User: I'd like to understand what makes a nanobody better against one target, a T9SS C-terminal target domain-containing protein from Chryseobacterium nematophagum. Here are the two chains I'm starting from.
Target sequence: MCSASINVLGLHDIAGVKNDIVDIFPTPTKDLITILSNENLKSYNIFDESGKMVLSFFFKGNKKEIDLSILKPGDYIIMIETETKTINKKIIKQ
Starting nanobody: QVQLQESGGGLVQPGGSLRLSCTASESISSLNAMGWYRQISGKERELVARISTGSDVSDYSDSVKGRFTITRDNTKNTVYLQMNSLKRGDTAVYYCNAIKLLSDDAERIWGQGTQVTVSS

In silico complex, binder last:
């Protein structure tokens, strides 16, 4: 897709997602983020700007809320393992 | 091209202990995390433990918490899995794994595996 025609609505929002099986929101966030996936999740791992893993959690399910209140403000990468893939997303913590 | 070499597998009785080692061919400070998966015969590979290469953060699957401990020695480019109170259900091939973050992706690097057999 990414076709200019469909629309609009969320055209650039949709086009910004390279991998549709996992969605993470909100970003930016002050405290909480949510992972939603159409596959079962196996873990999430959060890395700070220097590449240091600062959180790691093994779990099962299609949805997970994560409390980031203990993390310093900054940019982070969350690596999510699903049944089939490993997916990286950027998080902005305020 | 990072390569991972596991060692320390073997045959042990229930209740026994083993220590697995995984040595990387490069400095593990150039990686972001290392860990262990296992594959029980006839089943999918499952996550066992993971540790940051740059911090003390680690995590474990529920089935091994309290019995297994993952540690690292950056000066030897090695991660260890101490496995205590082994059960027959821990019999599996154990694979070392490393994560190297790329700008938009992650590279997962695998060892060839080491067999752990818990049997009387």
């Amino acid at each position: 897709m990414c076709s200019a025609s469909i629309n609009v609505l969320g055209l650039h929002d949709i086009a910004g997602v390279k991998n549709d099986i996992v969605d993470i929101f909100p970003t930016p966030t002050k405290d909480l983020i949510t992972i939603l996936s159409n596959e079962n999740l196996k873990s999430y791992n959060i890395f700070d700007e220097s590449g240091k893993m600062v959180l790691s959690f093994f779990f099962k399910g299609n949805k997970k809320e994560i409390d980031l209140s203990i993390l310093k403000p900054g940019d982070y990468i969350i690596m999510i393992e699903t049944e089939t893939k490993t997916i990286n997303k950027k998080i902005i913590k305020q | 091209q990072v390569q991972l070499q596991e060692s320390g597998g073997g045959l042990v009785q229930p209740g026994g202990s083993l220590r697995l080692s995984c040595t990387a061919s490069e400095s593990i400070s150039s990686l972001n995390a290392m860990g262990w998966y296992r594959q029980i015969s006839g089943k999918e590979r499952e996550l066992v433990a993971r540790i940051s290469t740059g911090s003390d953060v680690s995590d474990y699957s529920d089935s091994v918490k309290g019995r297994f401990t993952i540690t690292r020695d950056n000066t030897k480019n090695t991660v260890y899995l101490q496995m205590n109170s082994l059960k027959r259900g821990d019999t599996a091939v154990y694979y070392c794994n490393a994560i190297k973050l790329l700008s938009d992706d992650a590279e997962r690097i695998w060892g060839q595996g080491t067999q752990v057999t818990v049997s009387s």
How does this design sit on the target?

Model: Everything I describe, the structures and the effects alike, comes from a structural model; it is likely but has not been verified by experiment. Residues are numbered sequentially along each chain, not by an antibody scheme.

In the modelled complex, the target offers a greasy strand surface (Phe47, Val54, Leu55, Phe58, Met79) with polar spots around it: Asn45, Glu81, Thr86, Asn88 and the loop Gly51-Lys52-Met53. From the binder's CDR1, Asn32 packs against Phe47 and Ala33 against Met53. In CDR2, Arg50 forms a salt bridge with Glu81, while Ser52, Ser55, Val57 and Asp59 follow the stretch from Lys52 to Phe58. In CDR3, Ile99 and Leu101 cover Met79 and Phe47, Asp105 reaches Asn88, and Arg108 pairs with Glu81. The framework adds Tyr37 on Glu81 and Leu47 on Phe58.

User: Round one is in CDR2: Val57 to Tyr. What was the valine doing, and does a larger aromatic ring help?

Model: Val57 packs against the target's Val54 and Leu55. The substitution is predicted to be strongly damaging, so the starting design remains the running best. The model finds no placement it trusts for the variant, so the tyrosine's contacts can't be read. Probably a bulky, partly polar ring suits this small greasy patch less well than a compact valine.

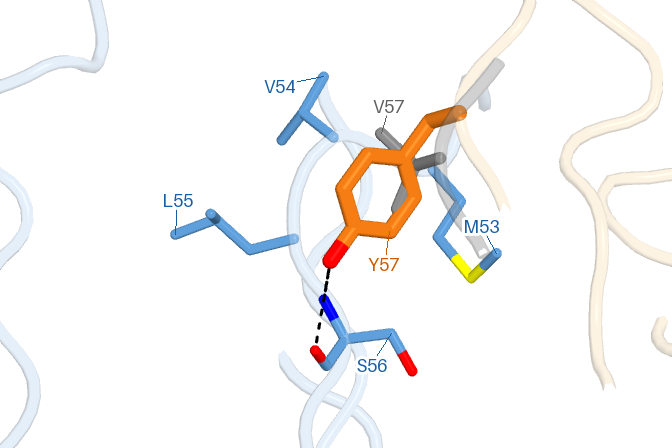
Close-up of Val57 to Tyr, with the old side chain in gray, the new one in orange and the target's Met53, Val54, Leu55 and Ser56 in blue. Dashes in these pictures mark polar contacts in a single prediction; the text follows the consensus of the predictions, so the two can differ.

User: Next, also in CDR2, Ser55 to Gly. What does removing that side chain do?

Model: Ser55 packs on the target's Lys52, and its side chain hydrogen-bonds to the backbone of Met53. By the score, the glycine variant is far inferior, and the running best is unchanged. Its pose is too uncertain to list new contacts. Glycine has no side chain with which to make that hydrogen bond, which likely accounts for at least part of the predicted loss.

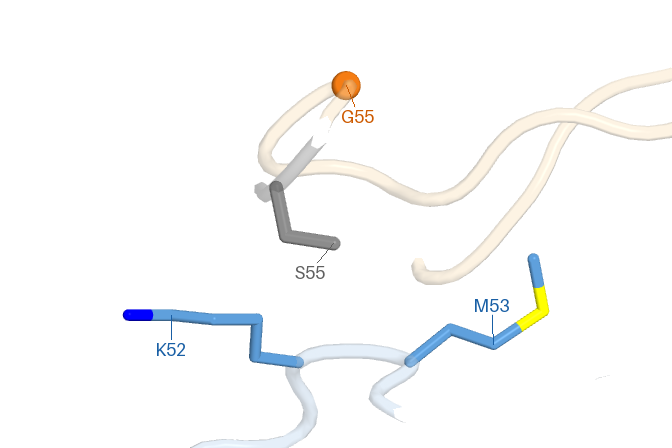
Ser55 to Gly, laid onto the earlier design's pose, beside the target's Lys52 and Met53.

User: Round three moves to CDR1, with Asn32 to Arg. Could a long, positive side chain do more there?

Model: Asn32 packs on the target's Phe47 and hydrogen-bonds through its side chain to the backbone of Gly51. Arginine is predicted to impair binding, a plain loss, and asparagine stays. No reliable contacts emerge for the new residue. One plausible reason is that arginine is much larger and carries a charge, where a small neutral side chain had fitted.

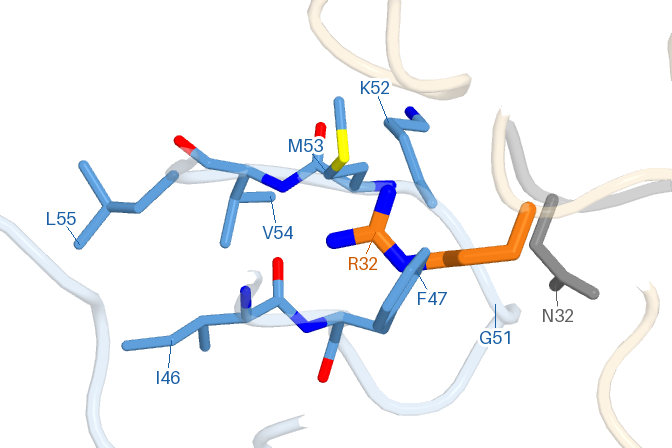
Asn32 to Arg, laid onto the earlier design's pose, with the target's Ile46, Phe47, Gly51, Lys52, Met53, Val54 and Leu55.

User: Now CDR3: Asp105 to Gly. Does the aspartate's side chain matter?

Model: The contact listed for Asp105 is a hydrogen bond from its backbone to the target's Asn88, not one from its side chain. Even so, the model expects a large loss with glycine, and the substitution isn't carried forward. The predicted placement is too unsure to show whether the Asn88 bond survives. Glycine makes the backbone more flexible, which may make this contact harder to hold.

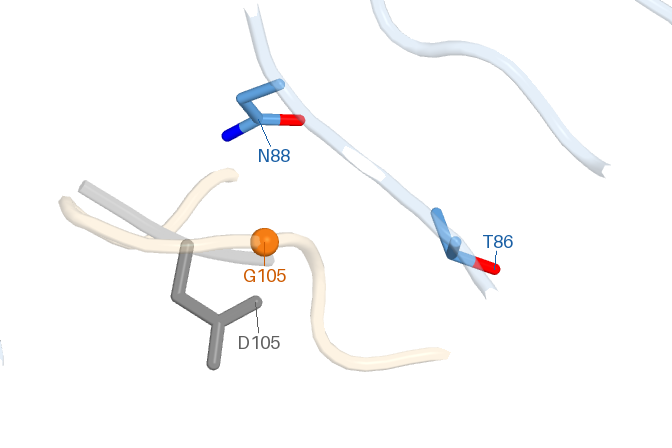
Asp105 to Gly near the target's Thr86 and Asn88.

User: Round five makes two substitutions in CDR2: Gly54 to Ala and Asp59 to Leu. What did the old residues touch?

Model: Gly54 only grazes the target's Lys52. Asp59 does more: it packs on Ser56 and Phe58, and its side chain hydrogen-bonds to the backbone of Phe58. Together the changes are inferior by the score, a clear step down, so both are dropped. With no dependable pose, neither new residue has contacts to report. Leucine can't replace the aspartate's side-chain hydrogen bond, a likely contributor, but the pair was tested together and the blame can't be divided.

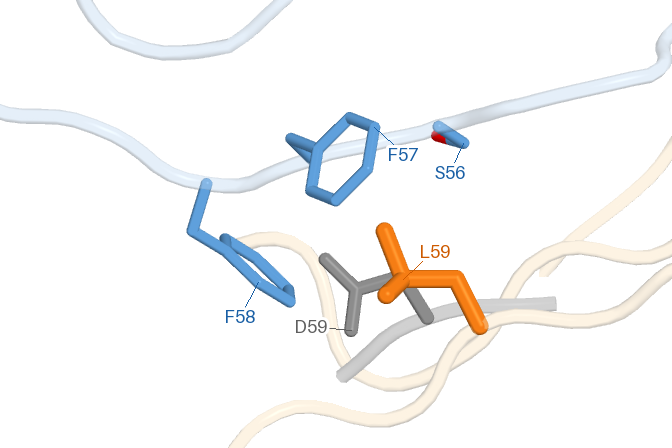
Asp59 to Leu, facing the target's Ser56, Phe57 and Phe58.

User: Another pair: Ala33 to Gly in CDR1 and Leu101 to Asn in CDR3. How do they fare?

Model: Ala33 packs on the target's Met53, and Leu101 on Phe47. The combination is predicted to be highly damaging, and the running best keeps both original residues. The model can't place the variant with confidence. Both substitutions take away greasy surface, and asparagine puts a polar group opposite an aromatic residue, so weaker packing is a reasonable inference. Which change costs more is unknown.

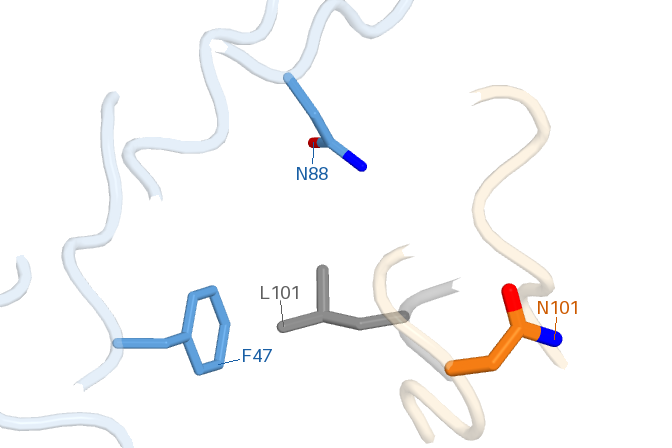
Leu101 to Asn, with the target's Phe47 and Asn88.

User: Back to position 59, this time alone: Asp59 to Phe. With Phe58 next door, might an aromatic residue stack well?

Model: The aspartate being replaced is the one that packs on Ser56 and Phe58 and bonds to the Phe58 backbone. For phenylalanine, the predicted loss is large, and Asp59 remains. Any stacking is left unresolved, because the modelled pose isn't trustworthy. Phenylalanine, like leucine, lacks a polar group to make the aspartate's hydrogen bond, and that probably outweighs the extra greasy surface.

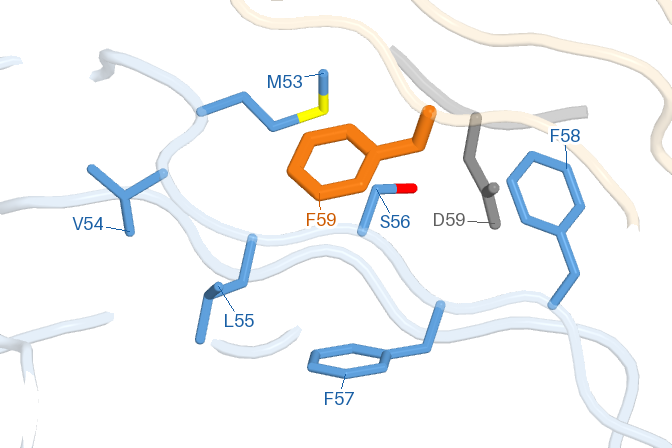
Asp59 to Phe, with the target's Met53, Val54, Leu55, Ser56, Phe57 and Phe58.

User: Round eight returns to Asn32, now changed to Val. Would a greasy side chain suit Phe47 better?

Model: Asn32 has two jobs, packing on Phe47 and bonding to the Gly51 backbone. Valine could in principle do only the first. The modelled interaction gets much weaker, and the asparagine is retained. No firm contacts can be assigned to Val32. The missing side-chain hydrogen bond is the likeliest explanation.

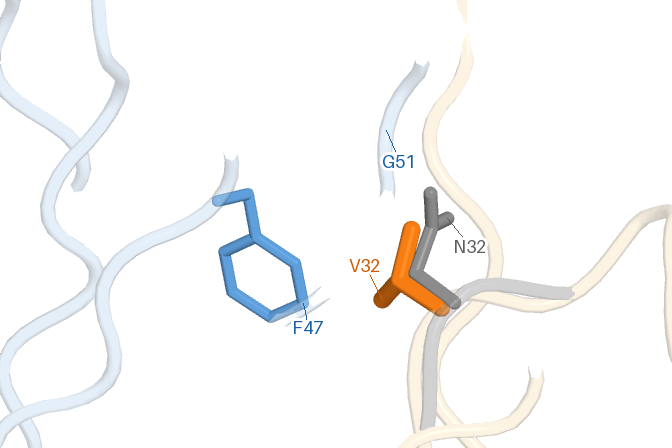
Asn32 to Val, laid onto the earlier design's pose, next to the target's Phe47 and Gly51.

User: And Ile99 to Tyr in CDR3?

Model: Ile99 packs on the target's Met79. Tyrosine is predicted to be damaging here, plainly though not among the largest losses, so isoleucine stays in the running best. The complex is no longer placed confidently, and what Tyr99 would touch is unclear. Tyrosine is bulkier and more polar than isoleucine, and may fit poorly against Met79.

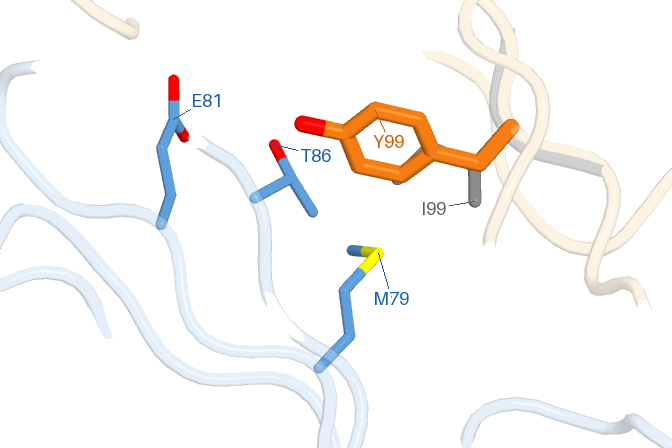
Ile99 to Tyr, with the target's Met79, Glu81 and Thr86.

User: Round ten pairs Gly54 to Trp in CDR2 with Asp104 to Glu in CDR3. Do these edge positions have room to gain?

Model: Both old residues make only marginal contact, Gly54 with the target's Lys52 and Asp104 with Asn88. The pair is nonetheless far inferior by the score, and neither change is kept. The model offers no settled pose to explain it. Tryptophan is a drastic increase in size, while glutamate keeps the charge and is only slightly longer, so the tryptophan is the natural suspect. No round tests them separately, however.

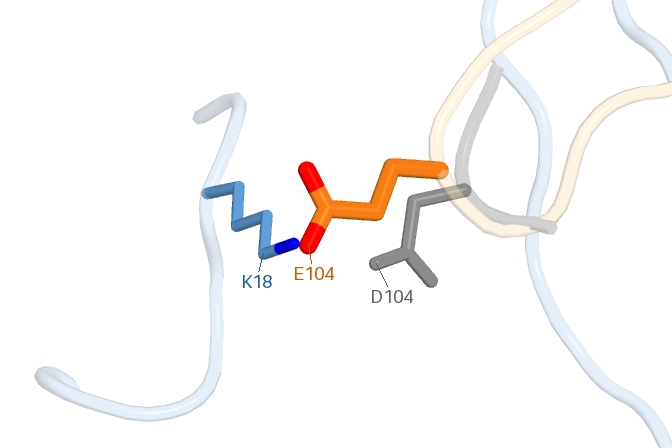
Asp104 to Glu, laid onto the earlier design's pose, with the target's Lys18.

User: Asn32 once more, now to Asp. That's nearly the same size, so is it tolerated?

Model: The asparagine's contacts are still the packing on Phe47 and the side-chain bond to the Gly51 backbone. Aspartate isn't tolerated: a large loss is predicted, and Asn32 stays. Once again the variant lacks a credible placement. Since the shapes are so similar, the added negative charge is the likely problem.

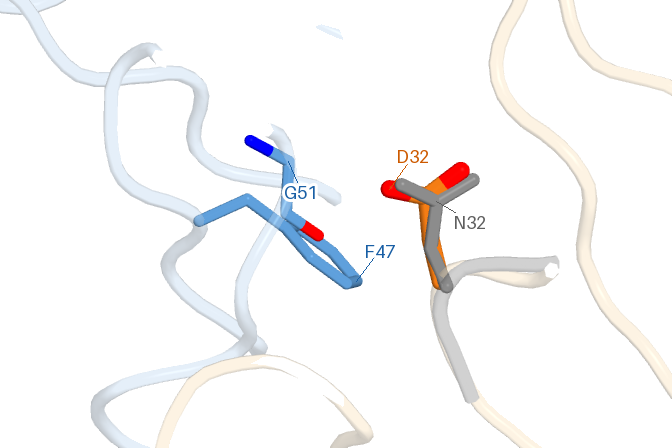
Asn32 to Asp, laid onto the earlier design's pose, beside the target's Phe47 and Gly51.

User: Next door in CDR1, round twelve is Leu31 to Val. What does Leu31 touch?

Model: It has no steady contact with the target. The substitution is predicted to be advantageous, a clear gain, and Val31 enters the running best. Valine makes no steady target contact either, so the contacts don't explain the improvement.

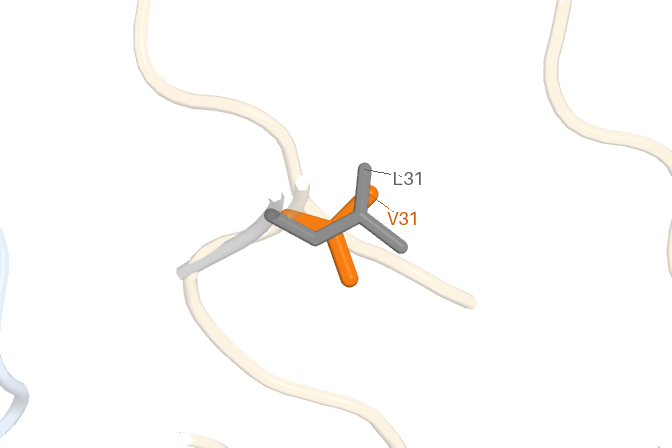
Leu31 to Val, where no target residue is close enough to be drawn.

User: With Val31 in place, what about Arg108 to Lys in CDR3? Both are positive.

Model: Arg108 forms a salt bridge with the target's Glu81 and a hydrogen bond with Thr86. Lysine is superior by the score, a clear improvement, and joins Val31 in the running best. It keeps both interactions and also packs on Glu81, while the binder's Ala106 gains packing on Met79. A retained positive charge opposite Glu81 fits the result, and the added packing may supply the gain.

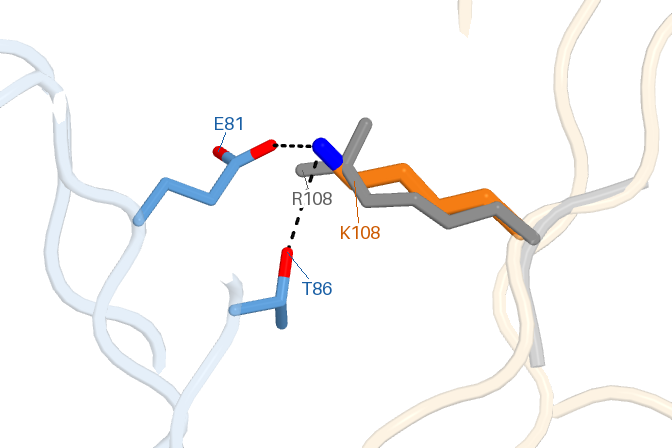
Arg108 to Lys, facing the target's Glu81 and Thr86.

User: Now Asp105 to Leu. Could a greasy residue work where glycine was tried?

Model: Asp105 still contributes its backbone hydrogen bond to Asn88. Leucine is predicted to impair binding, a plain loss, so aspartate is kept. In the model, that hydrogen bond disappears and Leu105 makes only slight contact with Asn88. Losing the bond likely matters, though why the side chain should affect a backbone contact isn't shown.

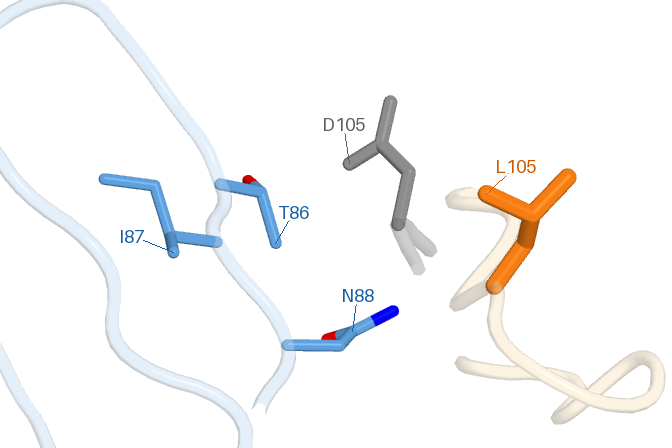
Asp105 to Leu, with the target's Thr86, Ile87 and Asn88.

User: Round fifteen changes two neighbours in CDR3: Leu101 to Ile and Leu102 to Met. What is at stake?

Model: In the running best, Leu101 packs on the target's Phe47 and Met79, and Leu102 makes a backbone hydrogen bond to Asn88. The double substitution is predicted to improve binding, clearly so, and both changes are adopted. Ile101 keeps its two contacts and adds Ile77, and Met102 keeps the backbone bond. Lys108 gives up its packing on Glu81. Wider greasy contact from Ile101 may help, but the two changes were never separated.

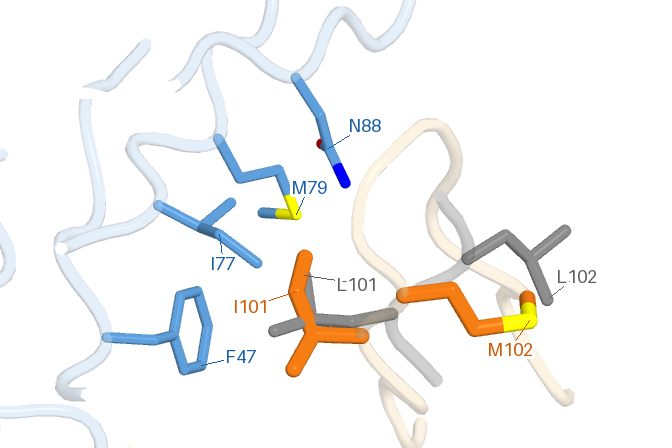
Leu101 to Ile and Leu102 to Met, with the target's Phe47, Ile77, Met79 and Asn88.

User: And Ser55 to Phe, back in CDR2?

Model: Ser55 still packs on Lys52 and bonds through its side chain to the Met53 backbone. With phenylalanine, the modelled interaction gets far weaker, and serine stays. Phe55 packs on Val54 instead, and the serine's contacts are gone. One greasy contact apparently doesn't make up for the lost hydrogen bond.

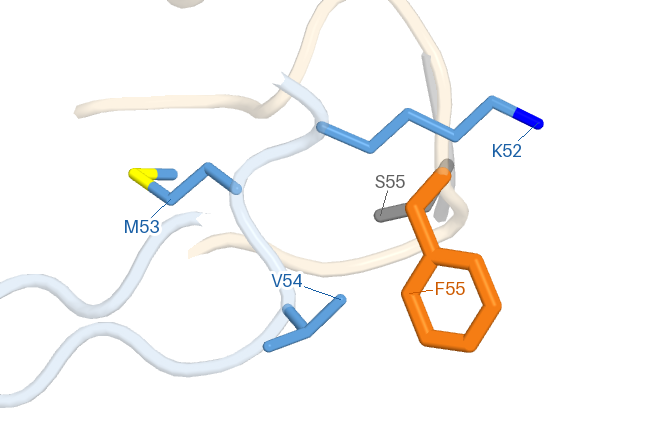
Ser55 to Phe, with the target's Lys52, Met53 and Val54.

User: Where does that leave the design?

Model: That was the last round. The overall best is the design carrying Leu31 to Val, Arg108 to Lys, Leu101 to Ile and Leu102 to Met, predicted to be far superior to the start, with a confidently modelled interface.
Final nanobody: QVQLQESGGGLVQPGGSLRLSCTASESISSVNAMGWYRQISGKERELVARISTGSDVSDYSDSVKGRFTITRDNTKNTVYLQMNSLKRGDTAVYYCNAIKIMSDDAEKIWGQGTQVTVSS

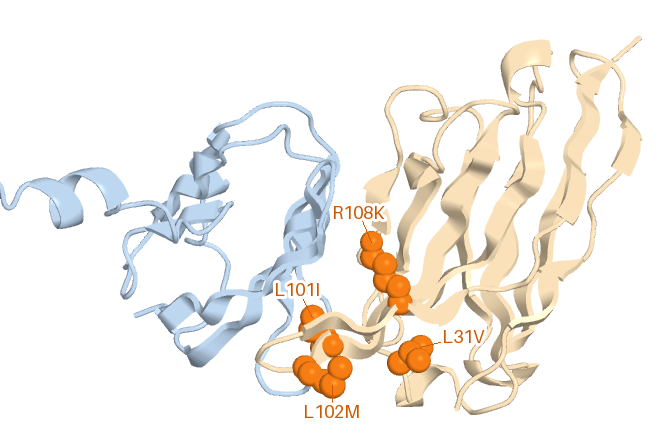
The whole final complex, target in pale blue and binder in pale orange, with the side chains that differ from the start as orange spheres.

User: So what does this target want from a binder?

Model: The predictions favor small, polar side chains along the Gly51 to Phe58 stretch. Position 32 favors a neutral asparagine: arginine, valine and aspartate all lose. Position 55 favors serine over both glycine and phenylalanine. Position 59 favors aspartate; phenylalanine fails alone, and leucine fails alongside another change. Between these, position 57 favors compact, greasy valine over tyrosine.

Around Phe47, Ile77 and Met79, the predictions favor greasy, non-aromatic side chains: isoleucine at 99 rather than tyrosine, and isoleucine at 101, though its benefit is entangled with methionine at 102. Asparagine at 101 was tested only with glycine at 33, so that warning is shared.

Opposite Glu81, a positive charge suits position 108, with lysine preferred to arginine. Arg50 also pairs with Glu81, but it was never varied. Near Asn88, aspartate at 105 is favored over glycine and leucine. The gain from valine at 31 is worth keeping, though its cause is unexplained.

What to avoid, then, is bulk at 57, charge at 32, and greasy replacements that give up a side-chain hydrogen bond at 32, 55 or 59.